# Fitting a minibinder to excinuclease ABC subunit C

A protein surface that mixes exposed tryptophans and aliphatic side chains with arginines and glutamates poses a double problem. A partner has to cover the nonpolar atoms without stranding the charged groups beside them. The surface here belongs to excinuclease ABC subunit C from Alphaproteobacteria, possibly a single domain of that protein, and the partner is a helical minibinder of 65 residues. All structures and binding effects below come from computation, not measurement.

Target sequence: MPYFVYILASRKHGTLYVGVTNDLARRTEQHRSGTATGFTRQHAVHRLVYAEEFDLIDEAIAVEKRLKKWRRSWKIQLIEKANPDWHDLLAP

Starting binder: SKFKALAKLAKTLLNFIIENFGDSKRLRRLFNKAKRLESEEALDEFDKTISEMWSEAEAARAAQQ

Computed backbone of the complex, before any changes:
């Protein structure tokens, strides 16, 4: 079963949120609908701008914990490596 | 493995430093040490060193402007 470490953004260079899930589509919809967390709802942080898949949950959790401690500039550079325009990765 | 995933993330960060500030023999040695020991504590030292270098570089850049 795949696990995902992901980053949500309110907009390009906006507020960032790092999370982990085993169902990226469901978790993203929970954030958009305001049922996931108060932080992402309060700050309108819903655009999926980065995702990385892991086979094991302990890998995903460890990566998430480190990414949460990263500087904002490092997270931005990570996003822009594969997604320079900050497209929503789950948009049609 | 957990350590392999963390080492890959640390390598990504090393590449960011090289792209922004140029190569560093010190950082390469710290990264290789962490991989050799398979030590999360050594990866923490690597992250801390990068953060200090990044702060110093940003401060120097601001002083020039």

The binder meets the target with its first and third helices. Each variant is made from the working design, the best sequence so far, and is compared with it.

## A to M at position 5, D to Q at position 47

With A to M at position 5 and D to Q at position 47, the binder is expected to bind about as tightly as before. In the first helix, M5 lies against target F54 and E59, just as the alanine does. In the third, Q47 gives up the aspartate's salt bridge to target R66 and touches target W74 instead. The bridge may be worth little, or the replacements may offset each other. Neither is kept.

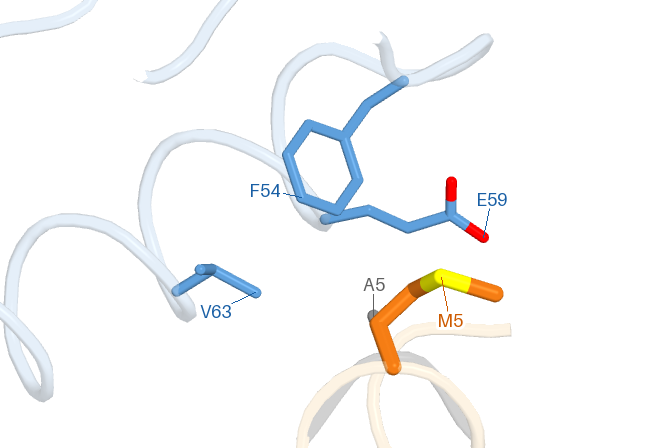
A to M at position 5 beside target F54, E59 and V63, with the old side chain gray, the new one orange and target residues blue. Dashes in these pictures mark polar contacts in a single prediction; the discussion ignores those that don't recur across predictions.

## L to F at position 6

The variant with L to F at position 6 should bind less avidly than the working design. Binder L6, in the first helix, rests on target A62 and V63. The phenylalanine reaches only A62, and neighboring binder A5 loses hold of target F54 and E59. A rigid ring probably fits these small helical side chains poorly and displaces this end of the binder. L6 stays.

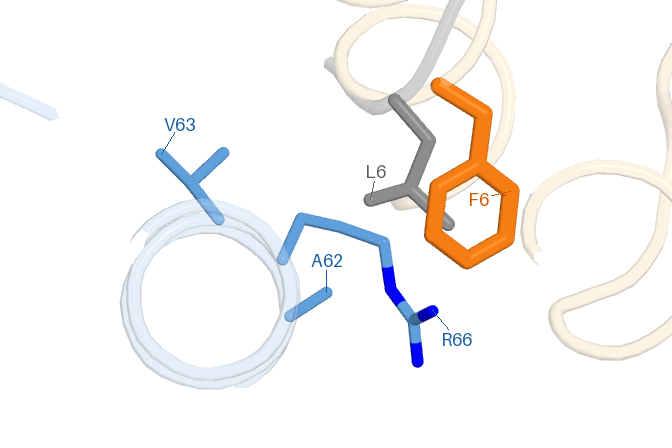
L to F at position 6, with target A62, V63 and R66.

## K to L at position 2, I to F at position 50

Our model estimates that K to L at position 2, together with I to F at position 50, greatly diminishes binding. Binder K2 lies against target A62, whereas L2 only grazes A62 and E59. In the third helix, F50 meets target W74, as the isoleucine does. Losing a positive charge near acidic target residues could be costly, as could crowding the helices with a ring, but the pair cannot be separated. Both are dropped.

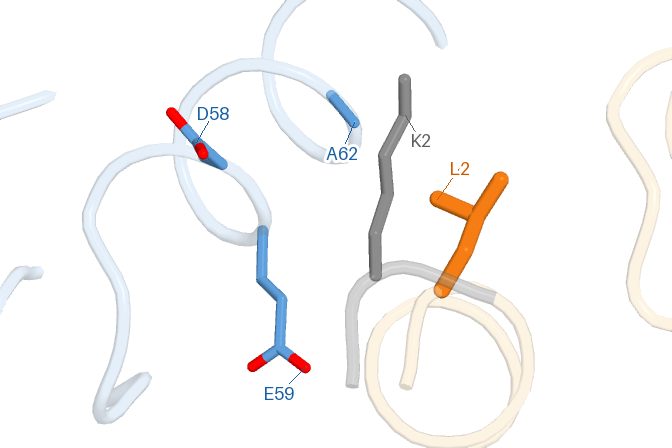
K to L at position 2, with target D58, E59 and A62.

## E to Q at position 19

The binder is changed by E to Q at position 19, with no net effect on predicted binding. Binder E19, late in the first helix, forms a hydrogen bond with target Q77, while the glutamine makes only marginal contact. That bond seems to add little, perhaps because water can satisfy the same groups. The working design keeps E19.

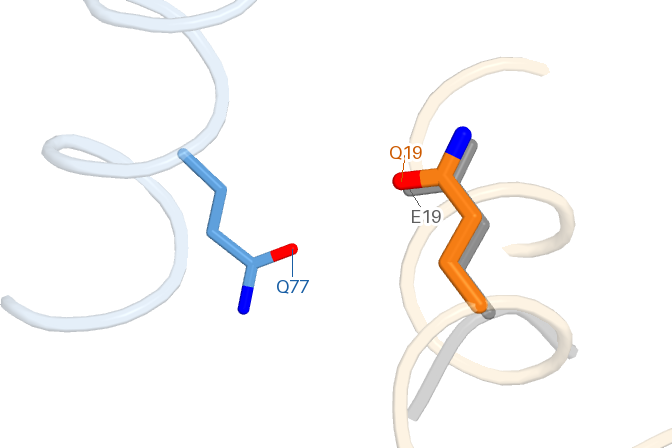
E to Q at position 19, with target Q77.

## L to Y at position 13, E to D at position 40

With L to Y at position 13 and E to D at position 40, the binder is expected to bind far less tightly. Binder L13 touches both target W70 and W74. The tyrosine retains only W70, and binder S51 also parts from W74. In the third helix, shortening E40 ends a faint contact with target R66. A bulky, hydroxyl-bearing ring disturbing the fit around the tryptophans is the likelier cause, though it is not tested alone. The variant is set aside.

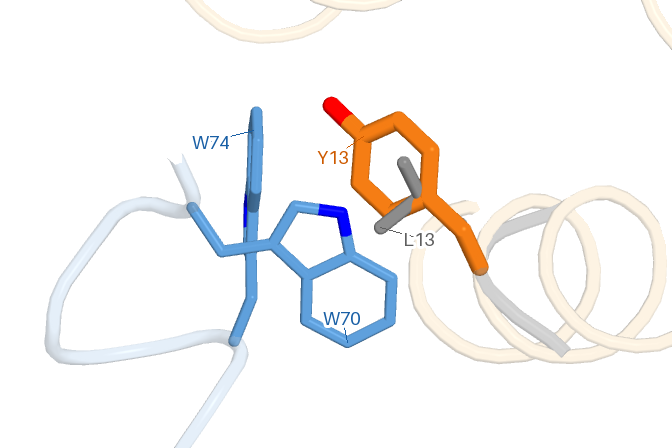
L to Y at position 13, with target W70 and W74.

## F to Y at position 16, S to D at position 51

The variant with F to Y at position 16 and S to D at position 51 should bind much as the working design does. Binder F16, in the first helix, contacts target W70, Q77 and L78, while the tyrosine sits against W74 and Q77. In the third helix, D51 turns the serine's hydrogen bond to target R71 into a salt bridge and stays against W74. Both may be tolerated, or a gain may hide a loss. Neither is carried forward.

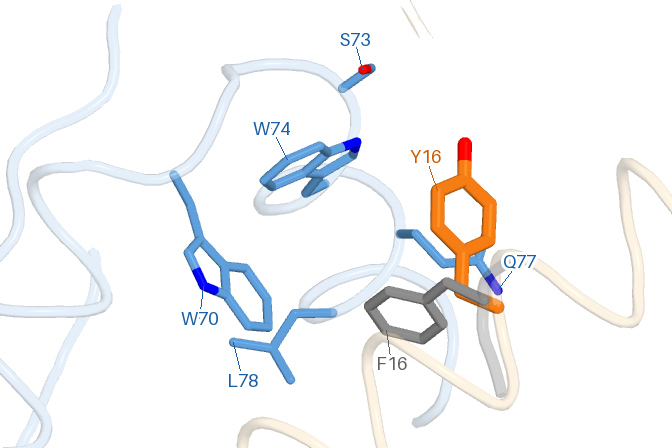
F to Y at position 16, with target W70, S73, W74, Q77 and L78.

## K to R at position 2

Our model estimates that K to R at position 2 leaves binding essentially unchanged. Arginine rests on target A62 just as lysine does. Both offer a long aliphatic stem and a positive tip, which may be why they look interchangeable here. K2 stays.

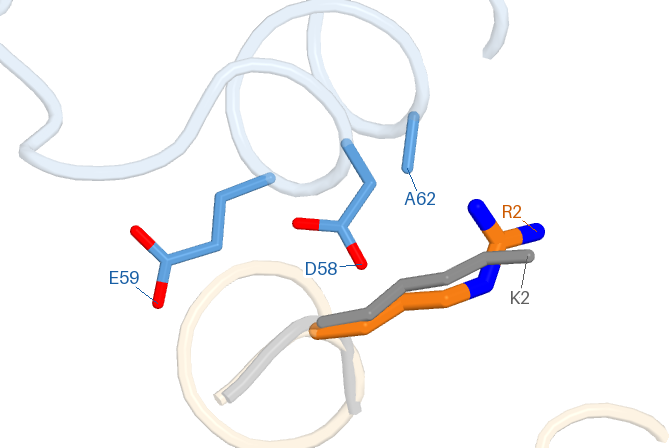
K to R at position 2, with target D58, E59 and A62.

## L to F at position 6, S to I at position 51

The binder is changed by L to F at position 6 and S to I at position 51, and the predicted result is severe impairment. The complex cannot be modelled reliably, so the new contacts are unknown. The original L6 covers target A62 and V63, and S51 hydrogen-bonds to target R71, which an isoleucine side chain cannot do. F6 is already unfavorable alone, and the larger loss here suggests that I51 adds to the damage. Both are discarded.

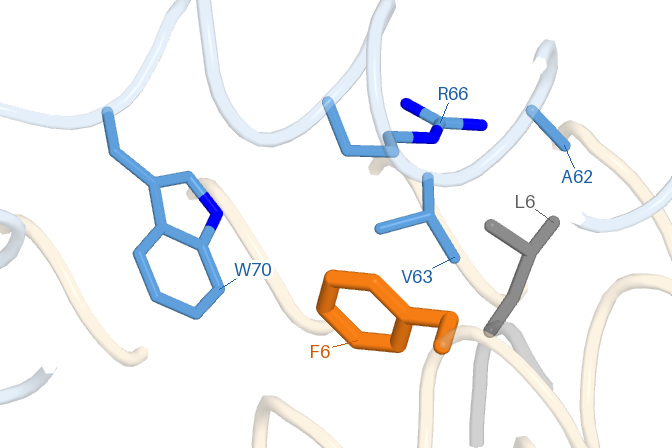
L to F at position 6, with target A62, V63, R66 and W70.

## L to V at position 13, F to A at position 16

With L to V at position 13 and F to A at position 16, the binder is expected to bind less tightly. V13 still reaches target W70 and W74, but A16 keeps only Q77, losing W70 and L78. Elsewhere, binder E40 gains a salt bridge to target R66 and binder A5 leaves target F54. Shrinking both side chains probably leaves the nonpolar patch poorly covered, although their shares of the loss are unknown. L13 and F16 stay.

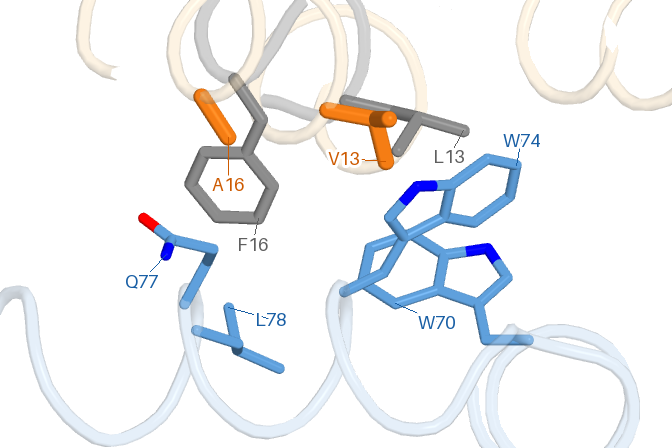
F to A at position 16 and L to V at position 13, with target W70, W74, Q77 and L78.

## D to W at position 47

The variant with D to W at position 47 should bind more avidly than the working design. The aspartate's salt bridge to target R66 gives way to an indole lying against R66 and W70. A broad aromatic face can cover an arginine's stem and interact with its positive charge, which may be worth more than an exposed ion pair. The predicted gain comes even though binder A5 loses target F54 and binder I50 loses target W74. This variant becomes the working design.

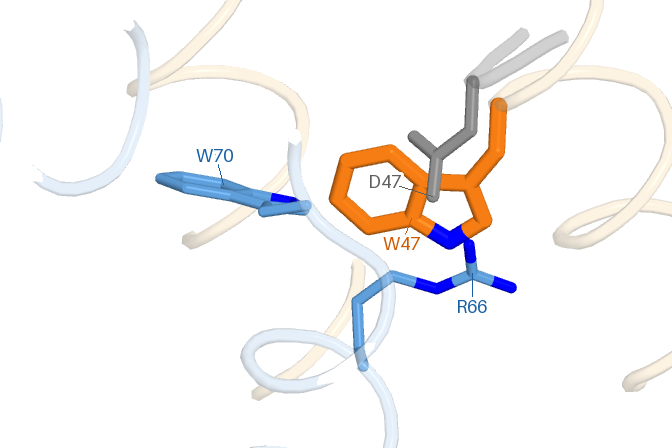
D to W at position 47, with target R66 and W70.

## F to L at position 16

Our model estimates that F to L at position 16 diminishes binding. The leucine keeps target Q77 and L78 and adds K81, but misses W70. Binder E19 trades its hydrogen bond to Q77 for a salt bridge to K81, and binder I50 regains target W74. These additions apparently fail to make up for the flat aromatic ring. F16 is retained.

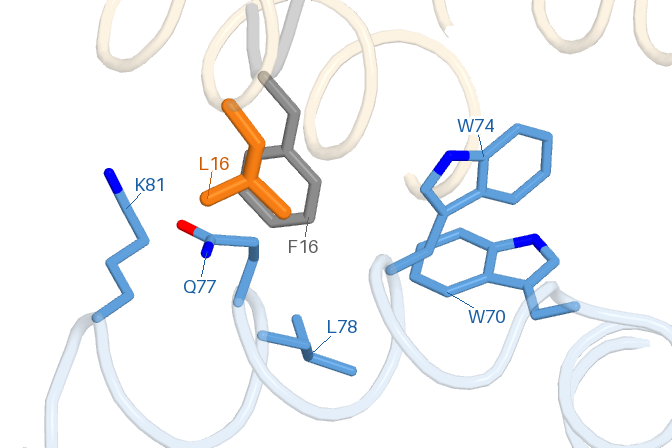
F to L at position 16, with target W70, W74, Q77, L78 and K81.

## F to M at position 16

The binder is changed by F to M at position 16, and predicted binding is impaired. Methionine loses target L78 but touches W70, W74, Q77 and K81, with a backbone hydrogen bond to Q77. The contacts alone do not explain the loss. A flexible chain may pay more to settle into place than a ring does, while covering the surface less closely. The replacement is dropped.

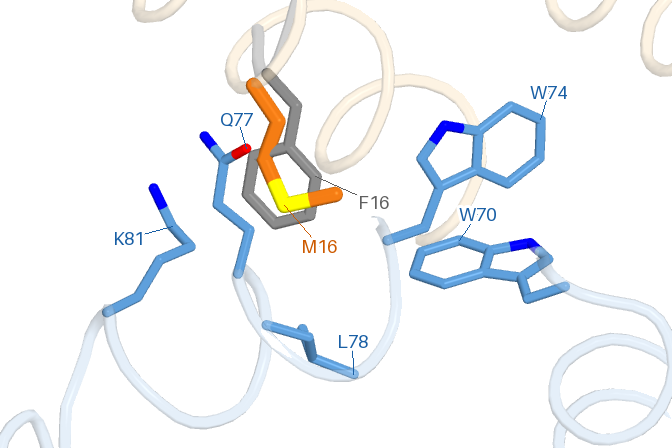
F to M at position 16, with target W70, W74, Q77, L78 and K81.

## F to M at position 16, N to Q at position 20

With F to M at position 16 and N to Q at position 20, the binder is expected to bind less tightly. M16 here meets target W70, Q77 and L78, the same partners as phenylalanine, and Q20 preserves the asparagine's hydrogen bond to Q77. Binder I50 gains target W74 and binder W54 gains Q77, while binder E19 loses its bond to Q77 and binder E58 its salt bridge to target R71. The longer amide does not rescue the methionine, and neither is kept.

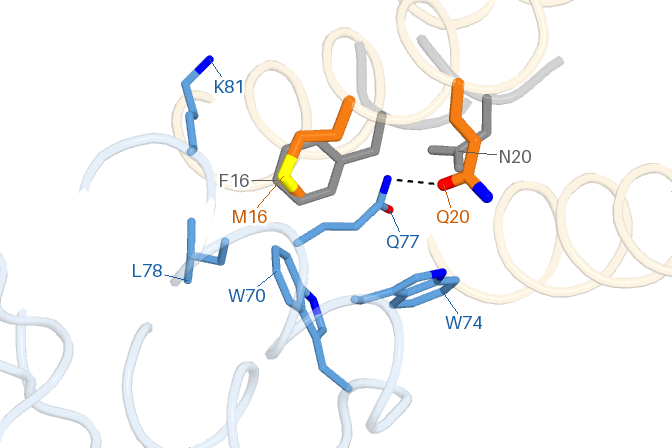
F to M at position 16 and N to Q at position 20, with target W70, W74, Q77, L78 and K81.

## F to M at position 16, S to E at position 51

The variant with F to M at position 16 and S to E at position 51 should bind less avidly than the working design. M16 again touches target W70, W74, Q77 and K81 without L78. E51 replaces the serine's side-chain and backbone hydrogen bonds to target R71 with a salt bridge and adds contact with W74. Binder A5 regains target F54. Since M16 is unfavorable alone, this says little about the glutamate. The working design stands.

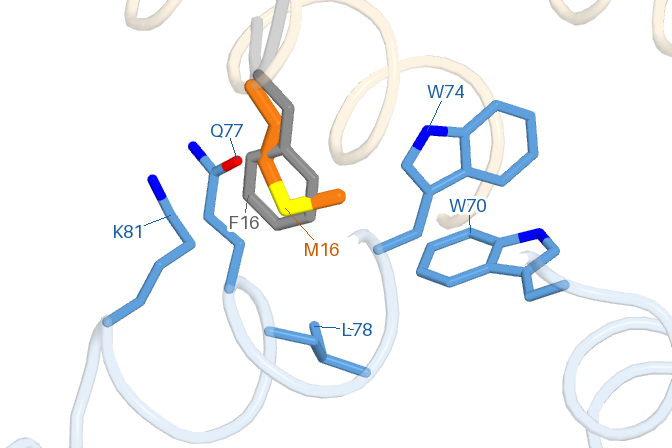
F to M at position 16, with target W70, W74, Q77, L78 and K81.

## K to E at position 48, S to E at position 51

Our model estimates that K to E at position 48, together with S to E at position 51, boosts binding. In place of the serine's hydrogen bonds, E51 forms a salt bridge with target R71 and lays its stem against W74. Position 48, also in the third helix, has no lasting target contact as either residue, but reversing its charge may suit the target's nearby arginines. Binder I50 regains W74, while binder D44 loses its bridge to target R66 and binder W47 leaves target W70. Neither replacement is tested alone, so the credit belongs to the pair. Both enter the working design.

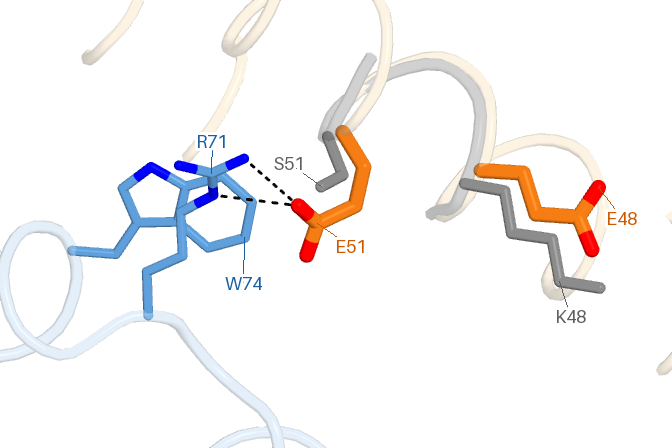
S to E at position 51 and K to E at position 48, with target R71 and W74.

## T to P at position 12

The binder is changed by T to P at position 12, and a large impairment of binding is predicted. Binder T12 only brushes target W70 and L78, and the proline only brushes K81. However, proline lacks the amide hydrogen a helix needs and probably distorts the first helix. Further along it, F16 loses W70 and L78, and E19 loses its bond to target Q77. New contacts from binder A5, L9 and W47, to target F54, V63 and W70 respectively, do not compensate. T12 stays.

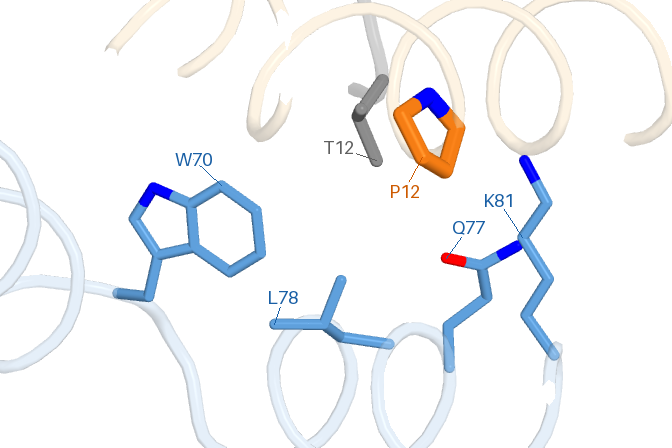
T to P at position 12, with target W70, Q77, L78 and K81.

## The resulting design

The best design overall carries D to W at position 47, K to E at position 48 and S to E at position 51. It is predicted to bind far better than the starting binder, with a confidently modelled interface.

Final binder: SKFKALAKLAKTLLNFIIENFGDSKRLRRLFNKAKRLESEEALDEFWETIEEMWSEAEAARAAQQ

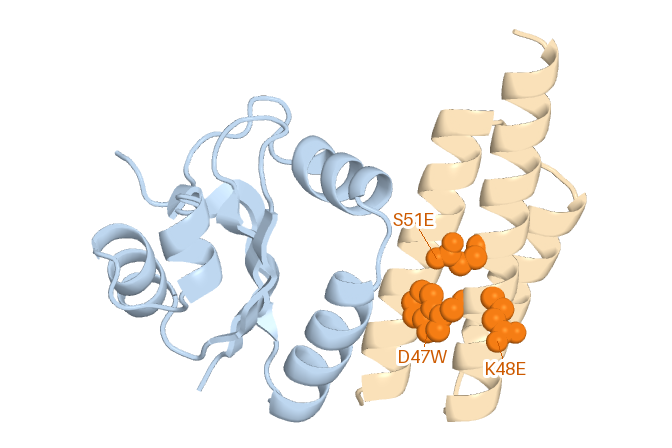
The whole final complex, with the target pale blue, the binder pale orange and side chains that differ from the start as orange spheres.

## What this target wants from a binder

The predictions favor an unbroken first helix with a nonpolar face. Binder L6 covers target A62, V63 and R66, binder L9 meets R66, L67 and W70, and binder L13 spans W70 and W74. Position 16, facing W70, W74, Q77 and L78, appears to want an aromatic ring. Phenylalanine outperforms leucine and methionine there, and tyrosine appears tolerated in the one pairing tried.

On the third helix, the predictions favor tryptophan at position 47 against target R66, and glutamates at positions 48 and 51 as a pair, with E51 bridging to target R71. Binder I50 and W54 cover target W74, while binder S55 and E58 give R71 further polar partners. The rim seems more forgiving, accepting lysine or arginine at position 2 and glutamate or glutamine at position 19.

The clearest things to avoid are phenylalanine at position 6, proline at position 12 and a nonaromatic residue at position 16. Leucine at 2, tyrosine at 13, aspartate at 40, phenylalanine at 50 and isoleucine at 51 also deserve caution, though each appears only in a pair with a large predicted loss.